Designing a minibinder against a putative pterin-4-alpha-carbinolamine dehydratase

A lone phenylalanine is the only aromatic residue in the site considered here, a largely helical surface where aliphatic side chains lie among many glutamates and a few basic residues. The site belongs to a putative bacterial pterin-4-alpha-carbinolamine dehydratase, and the binder is a 69-residue protein with three helices. All structures and binding outcomes below are computational predictions, and none has been measured.

Target sequence: MTREEFEPMLKELKGWEIKNDERLLKSYKFNDFKSSLKLANEIGELAERENHHPDLLVRWGELGIELWTHAVGGLTESDFILAAKIDKIKE

Starting binder sequence: MPKLSAATAERRVQELRREMRELDDKAARLPPGDRAELARVRREKMADLREAIRLIMNSERPSAYARAQ

Predicted complex (target, then binder):
């Protein structure tokens, strides 16, 4: 995907950023480790249903999410679709 | 498109992805100078995909996957 293709989709999402035109990133903040782990598990179940899997970093008080498509080494429509569904988990 | 139909938006998303892949396959079999119409159609489908994503973001929460638990 080109920057002209994915920038409009980024505007439909909440709090996601694009890094190097290759990665879609978001971070959630919490007050403990358990909350970070709980959201990571909910995203994991979604990822299995979608057959599209993010990179997750589970820390005390934070969940980091990185989306990209390995087959192309960058972003595809699948990354933005999953990002929207992740937003719906914590709307 | 109804604002309340997240399932319909999901179905549309999958259809658009398939259609865009088919367009890309057709374009790959054409000389570069003959690809303009397929590129225009692909841009229209990307715009439709953006709208389908917007409908997902604005849908009411289905109890199965959007409910806070």
């Amino acid at each position: 995907m080109t920057r002209e293709e994915f920038e409009p989709m980024l505007k439909e999402l909440k709090g996601w950023e694009i890094k190097n035109d290759e990665r879609l990133l978001k971070s959630y903040k919490f007050n403990d480790f358990k909350s970070s782990l709980k959201l990571a598990n909910e995203i994991g179940e979604l990822a299995e249903r979608e057959n599209h899997h993010p990179d997750l970093l589970v820390r005390w008080g934070e969940l980091g999410i990185e989306l990209w498509t390995h087959a192309v080494g960058g972003l595809t429509e699948s990354d933005f679709i999953l990002a929207a569904k992740i937003d719906k988990i914590k709307e | 498109m109804p604002k309340l139909s997240a399932a319909t938006a999901e179905r549309r998303v999958q259809e658009l992805r398939r259609e865009m892949r088919e367009l890309d396959d057709k374009a790959a079999r054409l000389p570069p100078g003959d690809r303009a119409e397929l590129a225009r159609v692909r841009r229209e489908k990307m715009a439709d995909l953006r709208e389908a994503i917007r409908l997902i973001m604005n849908s009411e929460r289905p109890s199965a996957y959007a409910r806070a638990q």

At the start, the binder's first helix lies against target Glu77, Ser78, Ile81 and Lys85. Its second helix sets nonpolar side chains on target Pro8 and Met9 and pairs arginines with target Glu5, Glu12 and Glu77, and the following loop hydrogen-bonds to target Lys88. In each round, a script makes changes to the parent, the best binder so far.

Round 1. The variant p.Met57Ile + p.Pro62Trp is far inferior to the parent by the score. Binder Met57, at the end of helix 2, rests against target Leu13, Lys14, Ala84 and Asp87, while binder Pro62 in helix 3 has no lasting contact. A beta-branched isoleucine may fit less easily than flexible methionine, but the variant cannot be placed reliably on the target, and neither change can be singled out.

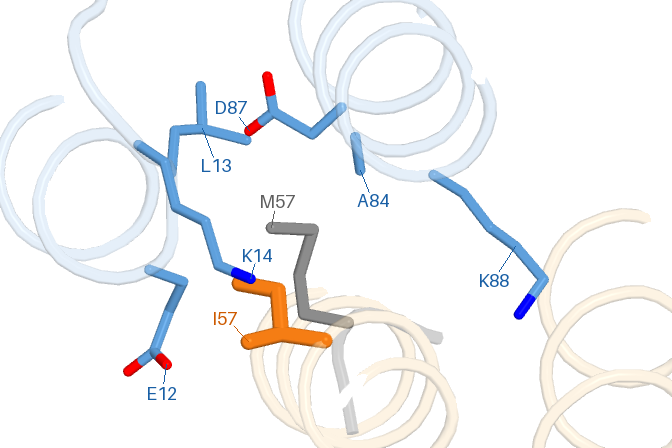
The change p.Met57Ile near target Leu13, Lys14, Ala84 and Asp87, with the old side chain gray, the new one orange and target residues blue. Dashes in these pictures mark polar contacts in a single prediction; the text goes by what most predictions agree on, which may be fewer bonds.

Round 2. With p.Ala7Glu + p.Met57Arg, the design is inferior by the score. Binder Ala7 in helix 1 makes no consistent contact, whereas the arginine brings a charge to where methionine lay against target Leu13 and Ala84. That charge may be poorly accommodated, though no dependable complex emerges to confirm it.

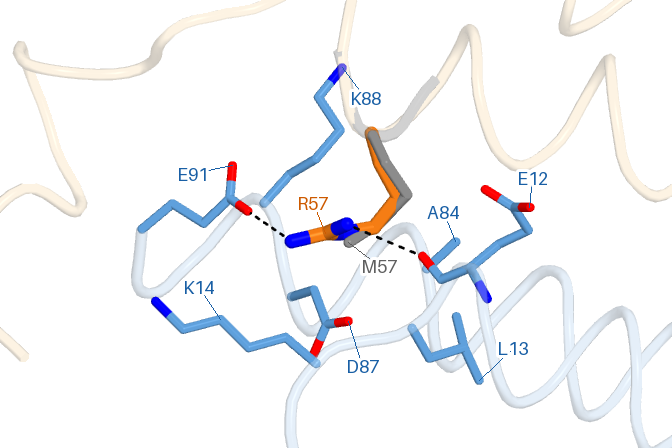
The change p.Met57Arg beside target Glu12, Leu13, Lys14, Asp87 and Lys88.

Round 3. The pair p.Arg17Leu + p.Met57Asp is far inferior by the score. Binder Arg17 in helix 1 lies on target Ile81 and hydrogen-bonds to target Ser78. A leucine side chain cannot make that bond, and aspartate offers little of methionine's nonpolar surface. Either loss could matter, but the variant's binding position is unresolved.

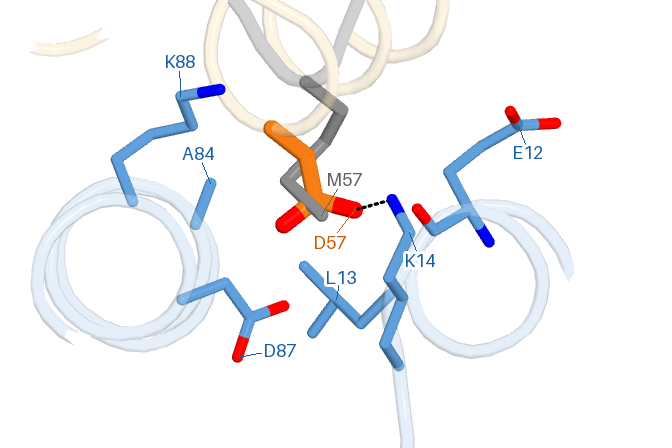
Target Leu13, Lys14, Ala84 and Asp87 around the change p.Met57Asp.

Round 4. Combining p.Ile56Trp + p.Ser59Trp gives a design that is inferior by the score. In the parent, Ile56 of helix 2 just grazes target Lys88, and loop residue Ser59 shares a backbone hydrogen bond with that lysine. Two bulky rings may crowd this corner, although the new contacts are too uncertain to describe. The starting design remains the parent.

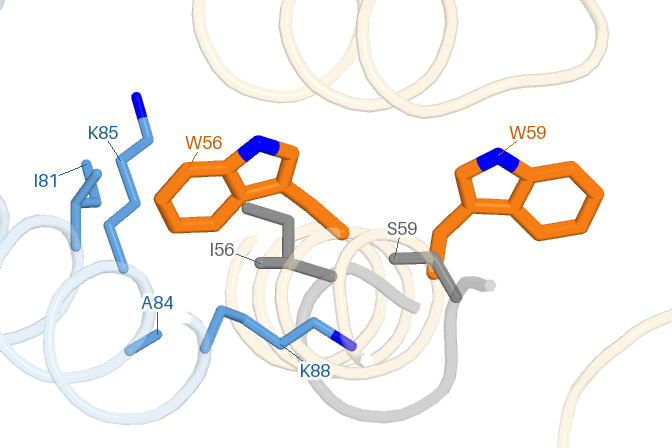
The variant p.Ile56Trp + p.Ser59Trp overlaid on the parent's pose, with target Ile81, Ala84, Lys85 and Lys88.

Round 5. The design carrying p.Leu49Phe + p.Met57Gln is far superior by the score and becomes the parent. In helix 2, binder Phe49 keeps leucine's contacts with target Met9 and Glu77 and also reaches target Met1 and Phe80. Binder Gln57 trades methionine's packing for a hydrogen bond to the backbone of target Glu12 and a backbone hydrogen bond with target Lys88. Meanwhile, the salt bridge to target Glu77 passes from binder Arg42 to Lys45. A neutral amide suits an exposed backbone group and may anchor the helix end, but this round does not separate the two changes.

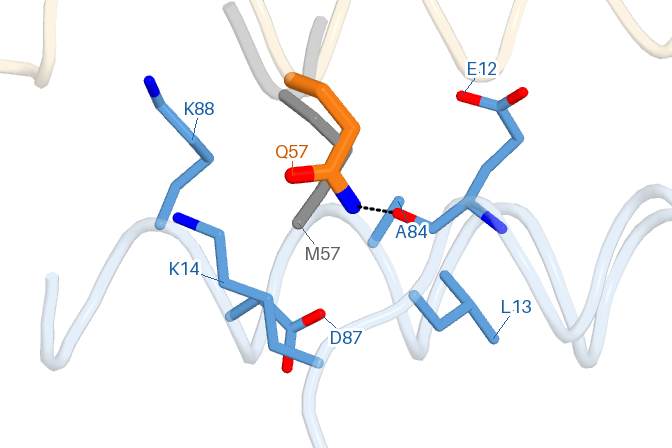
The change p.Met57Gln among target Glu12, Leu13, Lys14, Ala84, Asp87 and Lys88.

Round 6. The changes p.Asp48Leu + p.Ala66Leu prove superior by the score, and both are carried forward. Neither binder position, 48 in helix 2 or 66 in helix 3, holds a steady contact before or after. Elsewhere, binder Met46 shifts from target Glu5 to Pro8. Leucine favors helices more than aspartate does and might steady the fold, but the contacts do not explain the gain.

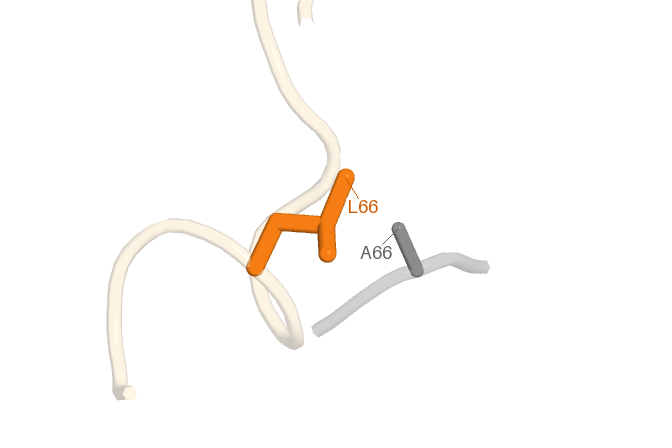
The change p.Ala66Leu, with the old binder overlaid on the new pose and no target residue near enough to draw.

Round 7. The variant p.Met1Glu + p.Phe49Leu is about level with the parent by the score, so the parent is retained. Binder residue 1 stays out of the interface. Binder Leu49 touches target Met9, Glu77, Phe80 and Ile81, missing only the ring's contact with target Glu12. This patch apparently accepts either hydrophobic side chain, which suggests, without proving, that glutamine mattered more in round 5.

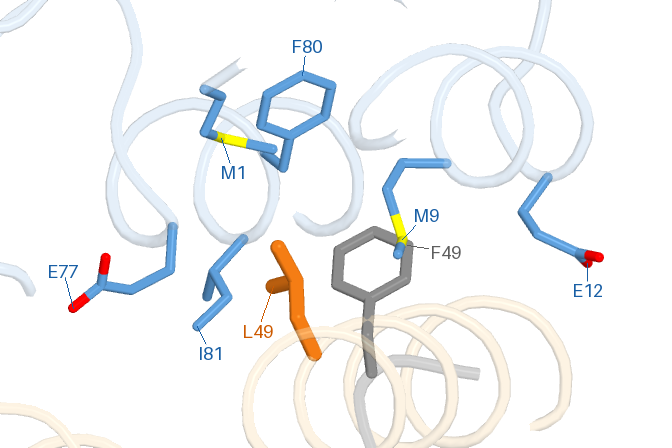
The change p.Phe49Leu with target Met9, Glu12, Glu77, Phe80 and Ile81.

Round 8. With p.Asp24Asn + p.Arg50Glu, the result is inferior by the score. In helix 1, binder Asn24 replaces a like-charge approach to target Glu77 with a hydrogen bond. In helix 2, however, binder Arg50 gives up its packing and salt bridge with target Glu12, leaving two carboxylates close together. The charge reversal probably outweighs any relief at position 24.

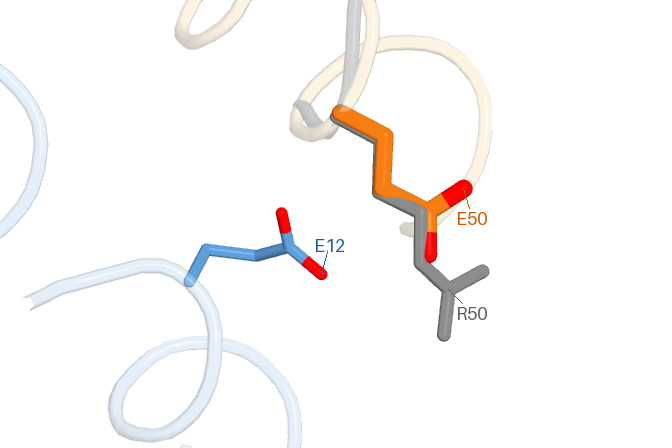
The change p.Arg50Glu next to target Glu12.

Round 9. The pair p.Met20Leu + p.Arg67Asp is far inferior by the score. Binder Met20 in helix 1 only brushes target Glu77 and Ile81, and leucine brushes Glu77 alone. Binder Arg67 in helix 3 has glancing contacts with target Glu45 and Arg49, which aspartate lacks. Such small differences do not account for so large a drop, although binder Lys45 and Phe49 also lose some packing.

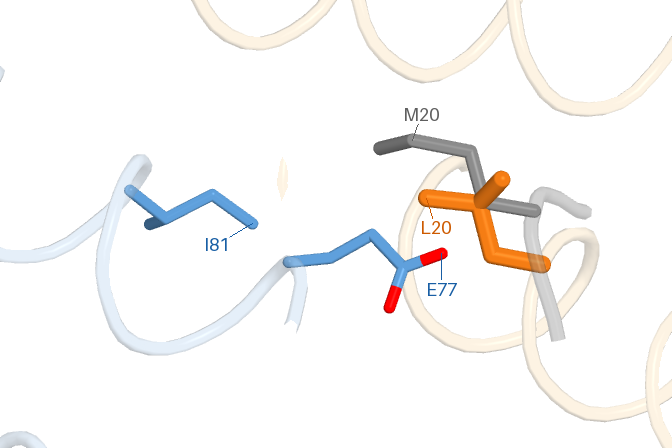
Target Glu77 and Ile81 beside the change p.Met20Leu.

Round 10. Introducing p.Arg17Asn + p.Met46Ile makes the design far inferior by the score. The parent's Arg17 forms a salt bridge with target Glu50 as well as contacting target Ser78 and Ile81, whereas the shorter asparagine scarcely reaches Ile81. In helix 2, binder Ile46 sits on target Pro8 and Met9 just as methionine does. Losing arginine's reach and charge seems the likelier cause, though isoleucine may contribute.

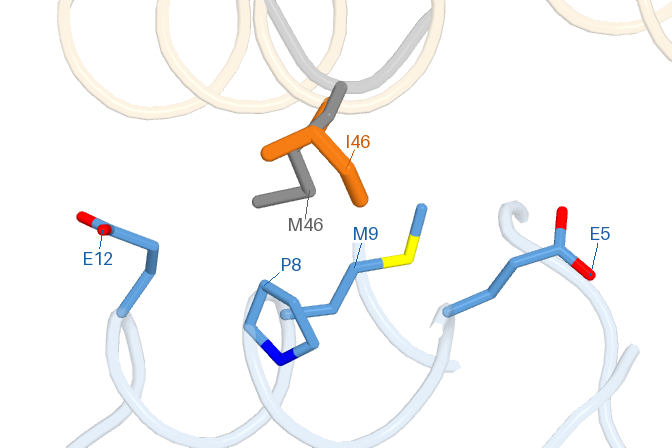
The change p.Met46Ile with target Glu5, Pro8, Met9 and Glu12.

Round 11. By the score, p.Lys45Asn + p.Ser59Thr is far inferior to the parent. Binder Lys45 in helix 2 lies along target Glu77 and pairs with its charge, while the short, neutral asparagine finds no stable partner. Binder Thr59 preserves the backbone hydrogen bond with target Lys88, so the missing salt bridge is the more plausible explanation.

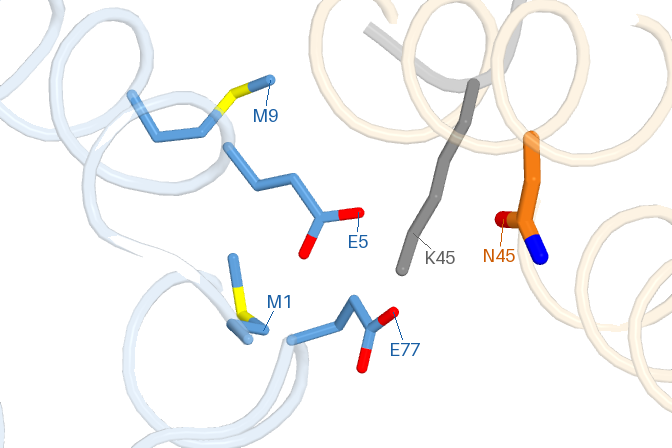
The change p.Lys45Asn near target Met1, Glu5, Met9 and Glu77.

Round 12. The variant p.Met46Arg + p.Ile56Lys is far inferior by the score. In the parent, Met46 covers target Pro8 and Met9, and Ile56 now rests on target Ala84 and Lys85. Both changes put a charge where a nonpolar side chain was packed, which is generally costly if water is excluded. This remains an inference, since the prediction settles on no clear complex.

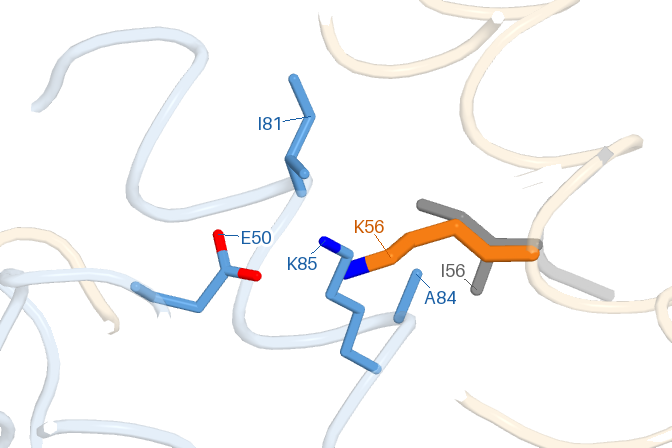
The change p.Ile56Lys overlaid on the parent's pose, with target Glu50, Ile81, Ala84 and Lys85.

Round 13. A design with p.Arg17Glu + p.Ala68Lys is inferior by the score. Binder Glu17 still lies on target Ile81, but now faces target Glu50 with a like charge, and the salt bridge from binder Glu10 to target Lys85 disappears. Binder residue 68 in helix 3 has no regular partner in either form. Together with round 10, this suggests that position 17 benefits from both length and positive charge.

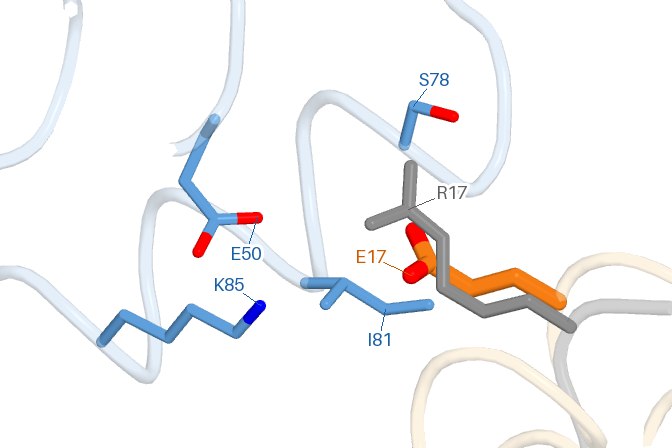
Target Glu50, Ser78, Ile81 and Lys85 around the change p.Arg17Glu.

Round 14. The combination p.Asp24Asn + p.Arg50Asn is inferior by the score. Binder Asn24 again hydrogen-bonds to target Glu77, while binder Asn50 hardly meets target Glu12. Unlike round 8, position 50 introduces no repulsion, so losing arginine's salt bridge and packing may be enough to hurt. Both rounds include Asn24, however, and it could carry a cost of its own.

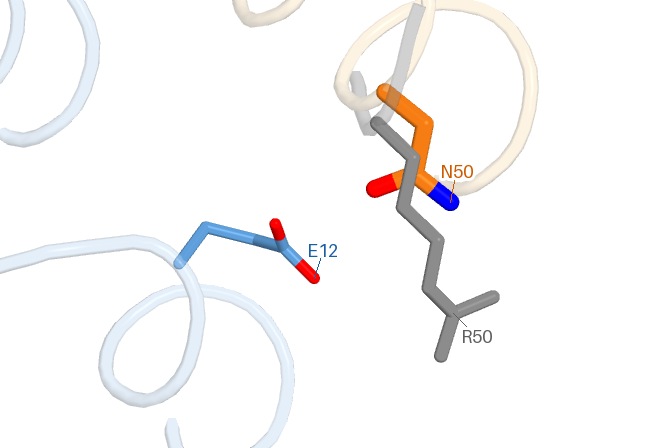
The change p.Arg50Asn beside target Glu12.

Round 15. With p.Ile56Arg + p.Arg61Gln, the design is far inferior by the score. The changes replace the isoleucine lying on target Ala84 and Lys85 and a loop arginine that hydrogen-bonds to the backbone of target Ile89. No trustworthy arrangement is predicted. The parallel with round 12 suggests that binder position 56 tolerates positive charge poorly, though neither round tests it alone.

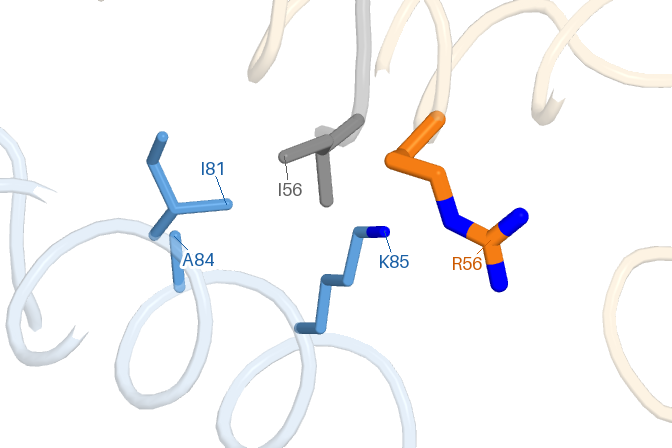
The change p.Ile56Arg with target Ile81, Ala84 and Lys85.

Round 16. The changes p.Ile56Val + p.Gln57Ile are together inferior by the score. Binder Val56 stays on target Ala84 and Lys85 and adds a backbone hydrogen bond with target Lys88. Binder Ile57 keeps its own backbone bond with that lysine, but can only lean on target Glu12, whose backbone glutamine had hydrogen-bonded. The lost amide may explain the decline, though binder Met46 also slips off target Pro8 and Met9.

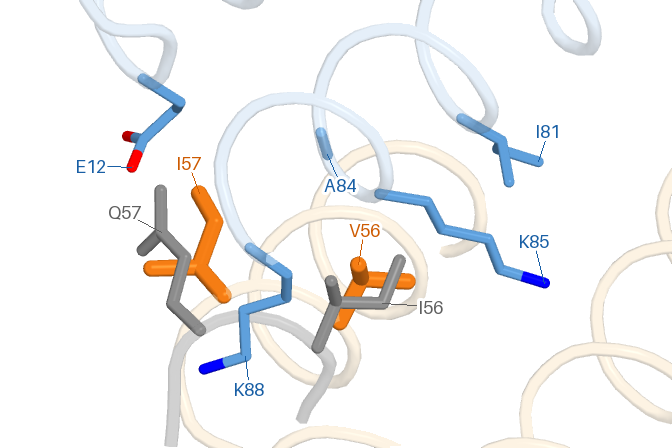
The changes p.Ile56Val + p.Gln57Ile among target Glu12, Ala84, Lys85 and Lys88.

Round 17. The pair p.Glu51Arg + p.Pro62Trp is superior by the score, and this variant becomes the parent. Binder position 51 in helix 2 has no persistent contact before or after. Unlike proline, binder Trp62 lies against target Leu46, Lys85 and Lys88 and forms a backbone-to-backbone hydrogen bond with Lys88. Further along helix 3, binder Tyr65 gains a backbone hydrogen bond with target Arg49, and binder Leu66 reaches target Leu46. A broad ring suits leucine and the hydrocarbon stems of lysines and plausibly draws this helix in, though Arg51 may help by complementing the acidic site. The same tryptophan appeared in round 1, so any benefit seems to depend on the surrounding sequence.

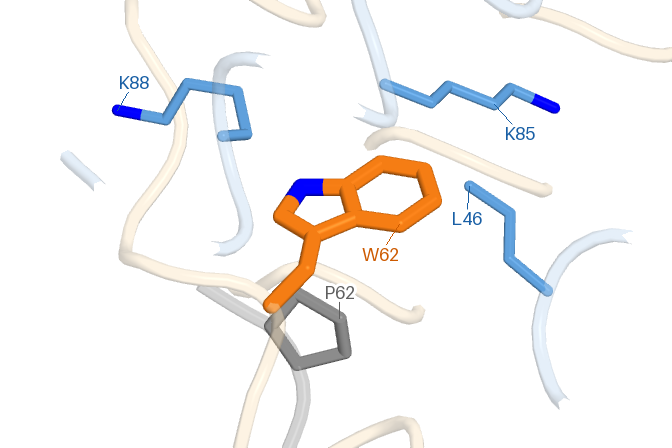
The change p.Pro62Trp with target Leu46, Lys85 and Lys88.

Round 18. The variant p.Ser59Glu + p.Glu60Tyr is inferior by the score. In the binder's loop, Glu59 retains the backbone hydrogen bond with target Lys88, and Tyr60 only skims target Lys88 and Glu91, adding little to glutamate's slight contact. The cost may be indirect, since binder Ile56 loses its packing against target Lys88 and binder Trp62 leaves target Leu46.

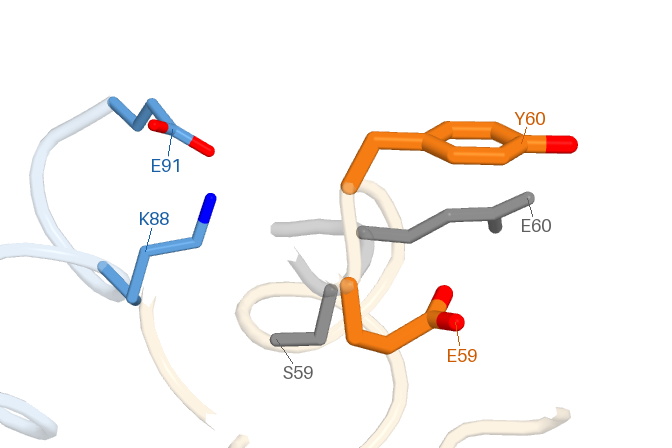
The changes p.Ser59Glu + p.Glu60Tyr near target Lys88 and Glu91.

The best design overall comes from round 17 and is far superior to the start by the score. It carries p.Asp48Leu + p.Leu49Phe + p.Glu51Arg + p.Met57Gln + p.Pro62Trp + p.Ala66Leu, and its interface is predicted with confidence.

Final binder sequence: MPKLSAATAERRVQELRREMRELDDKAARLPPGDRAELARVRREKMALFRRAIRLIQNSERWSAYLRAQ

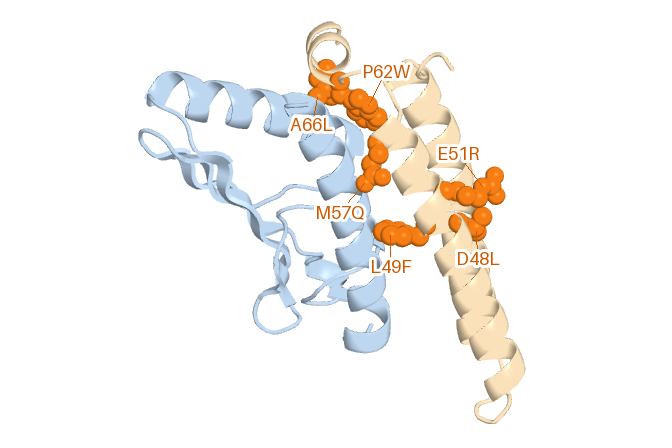
The whole final complex, with the target pale blue, the binder pale orange and side chains that differ from the start as orange spheres.

Against this target, the predictions favor a nonpolar stripe along binder helix 2: Met46 on target Pro8 and Met9, phenylalanine or leucine at 49 on target Met9, Phe80 and Ile81, Ile53 on target Ile81, and Ile56 on target Ala84 and Lys85. Around it they favor long basic side chains, with binder Arg17 meeting target Glu50, Arg42 meeting target Glu5, Lys45 meeting target Glu77, and Arg50 and Arg54 meeting target Glu12. Binder Gln57 supplies a neutral amide for the target's backbone, while binder Trp62 and Leu66 extend the nonpolar contact to target Leu46. Although the changes were all tested in pairs, the predictions argue against short or acidic residues at binder positions 17 and 50, shortening Lys45, placing charges at 46, 56 or 57, and adding bulky rings to the loop after helix 2.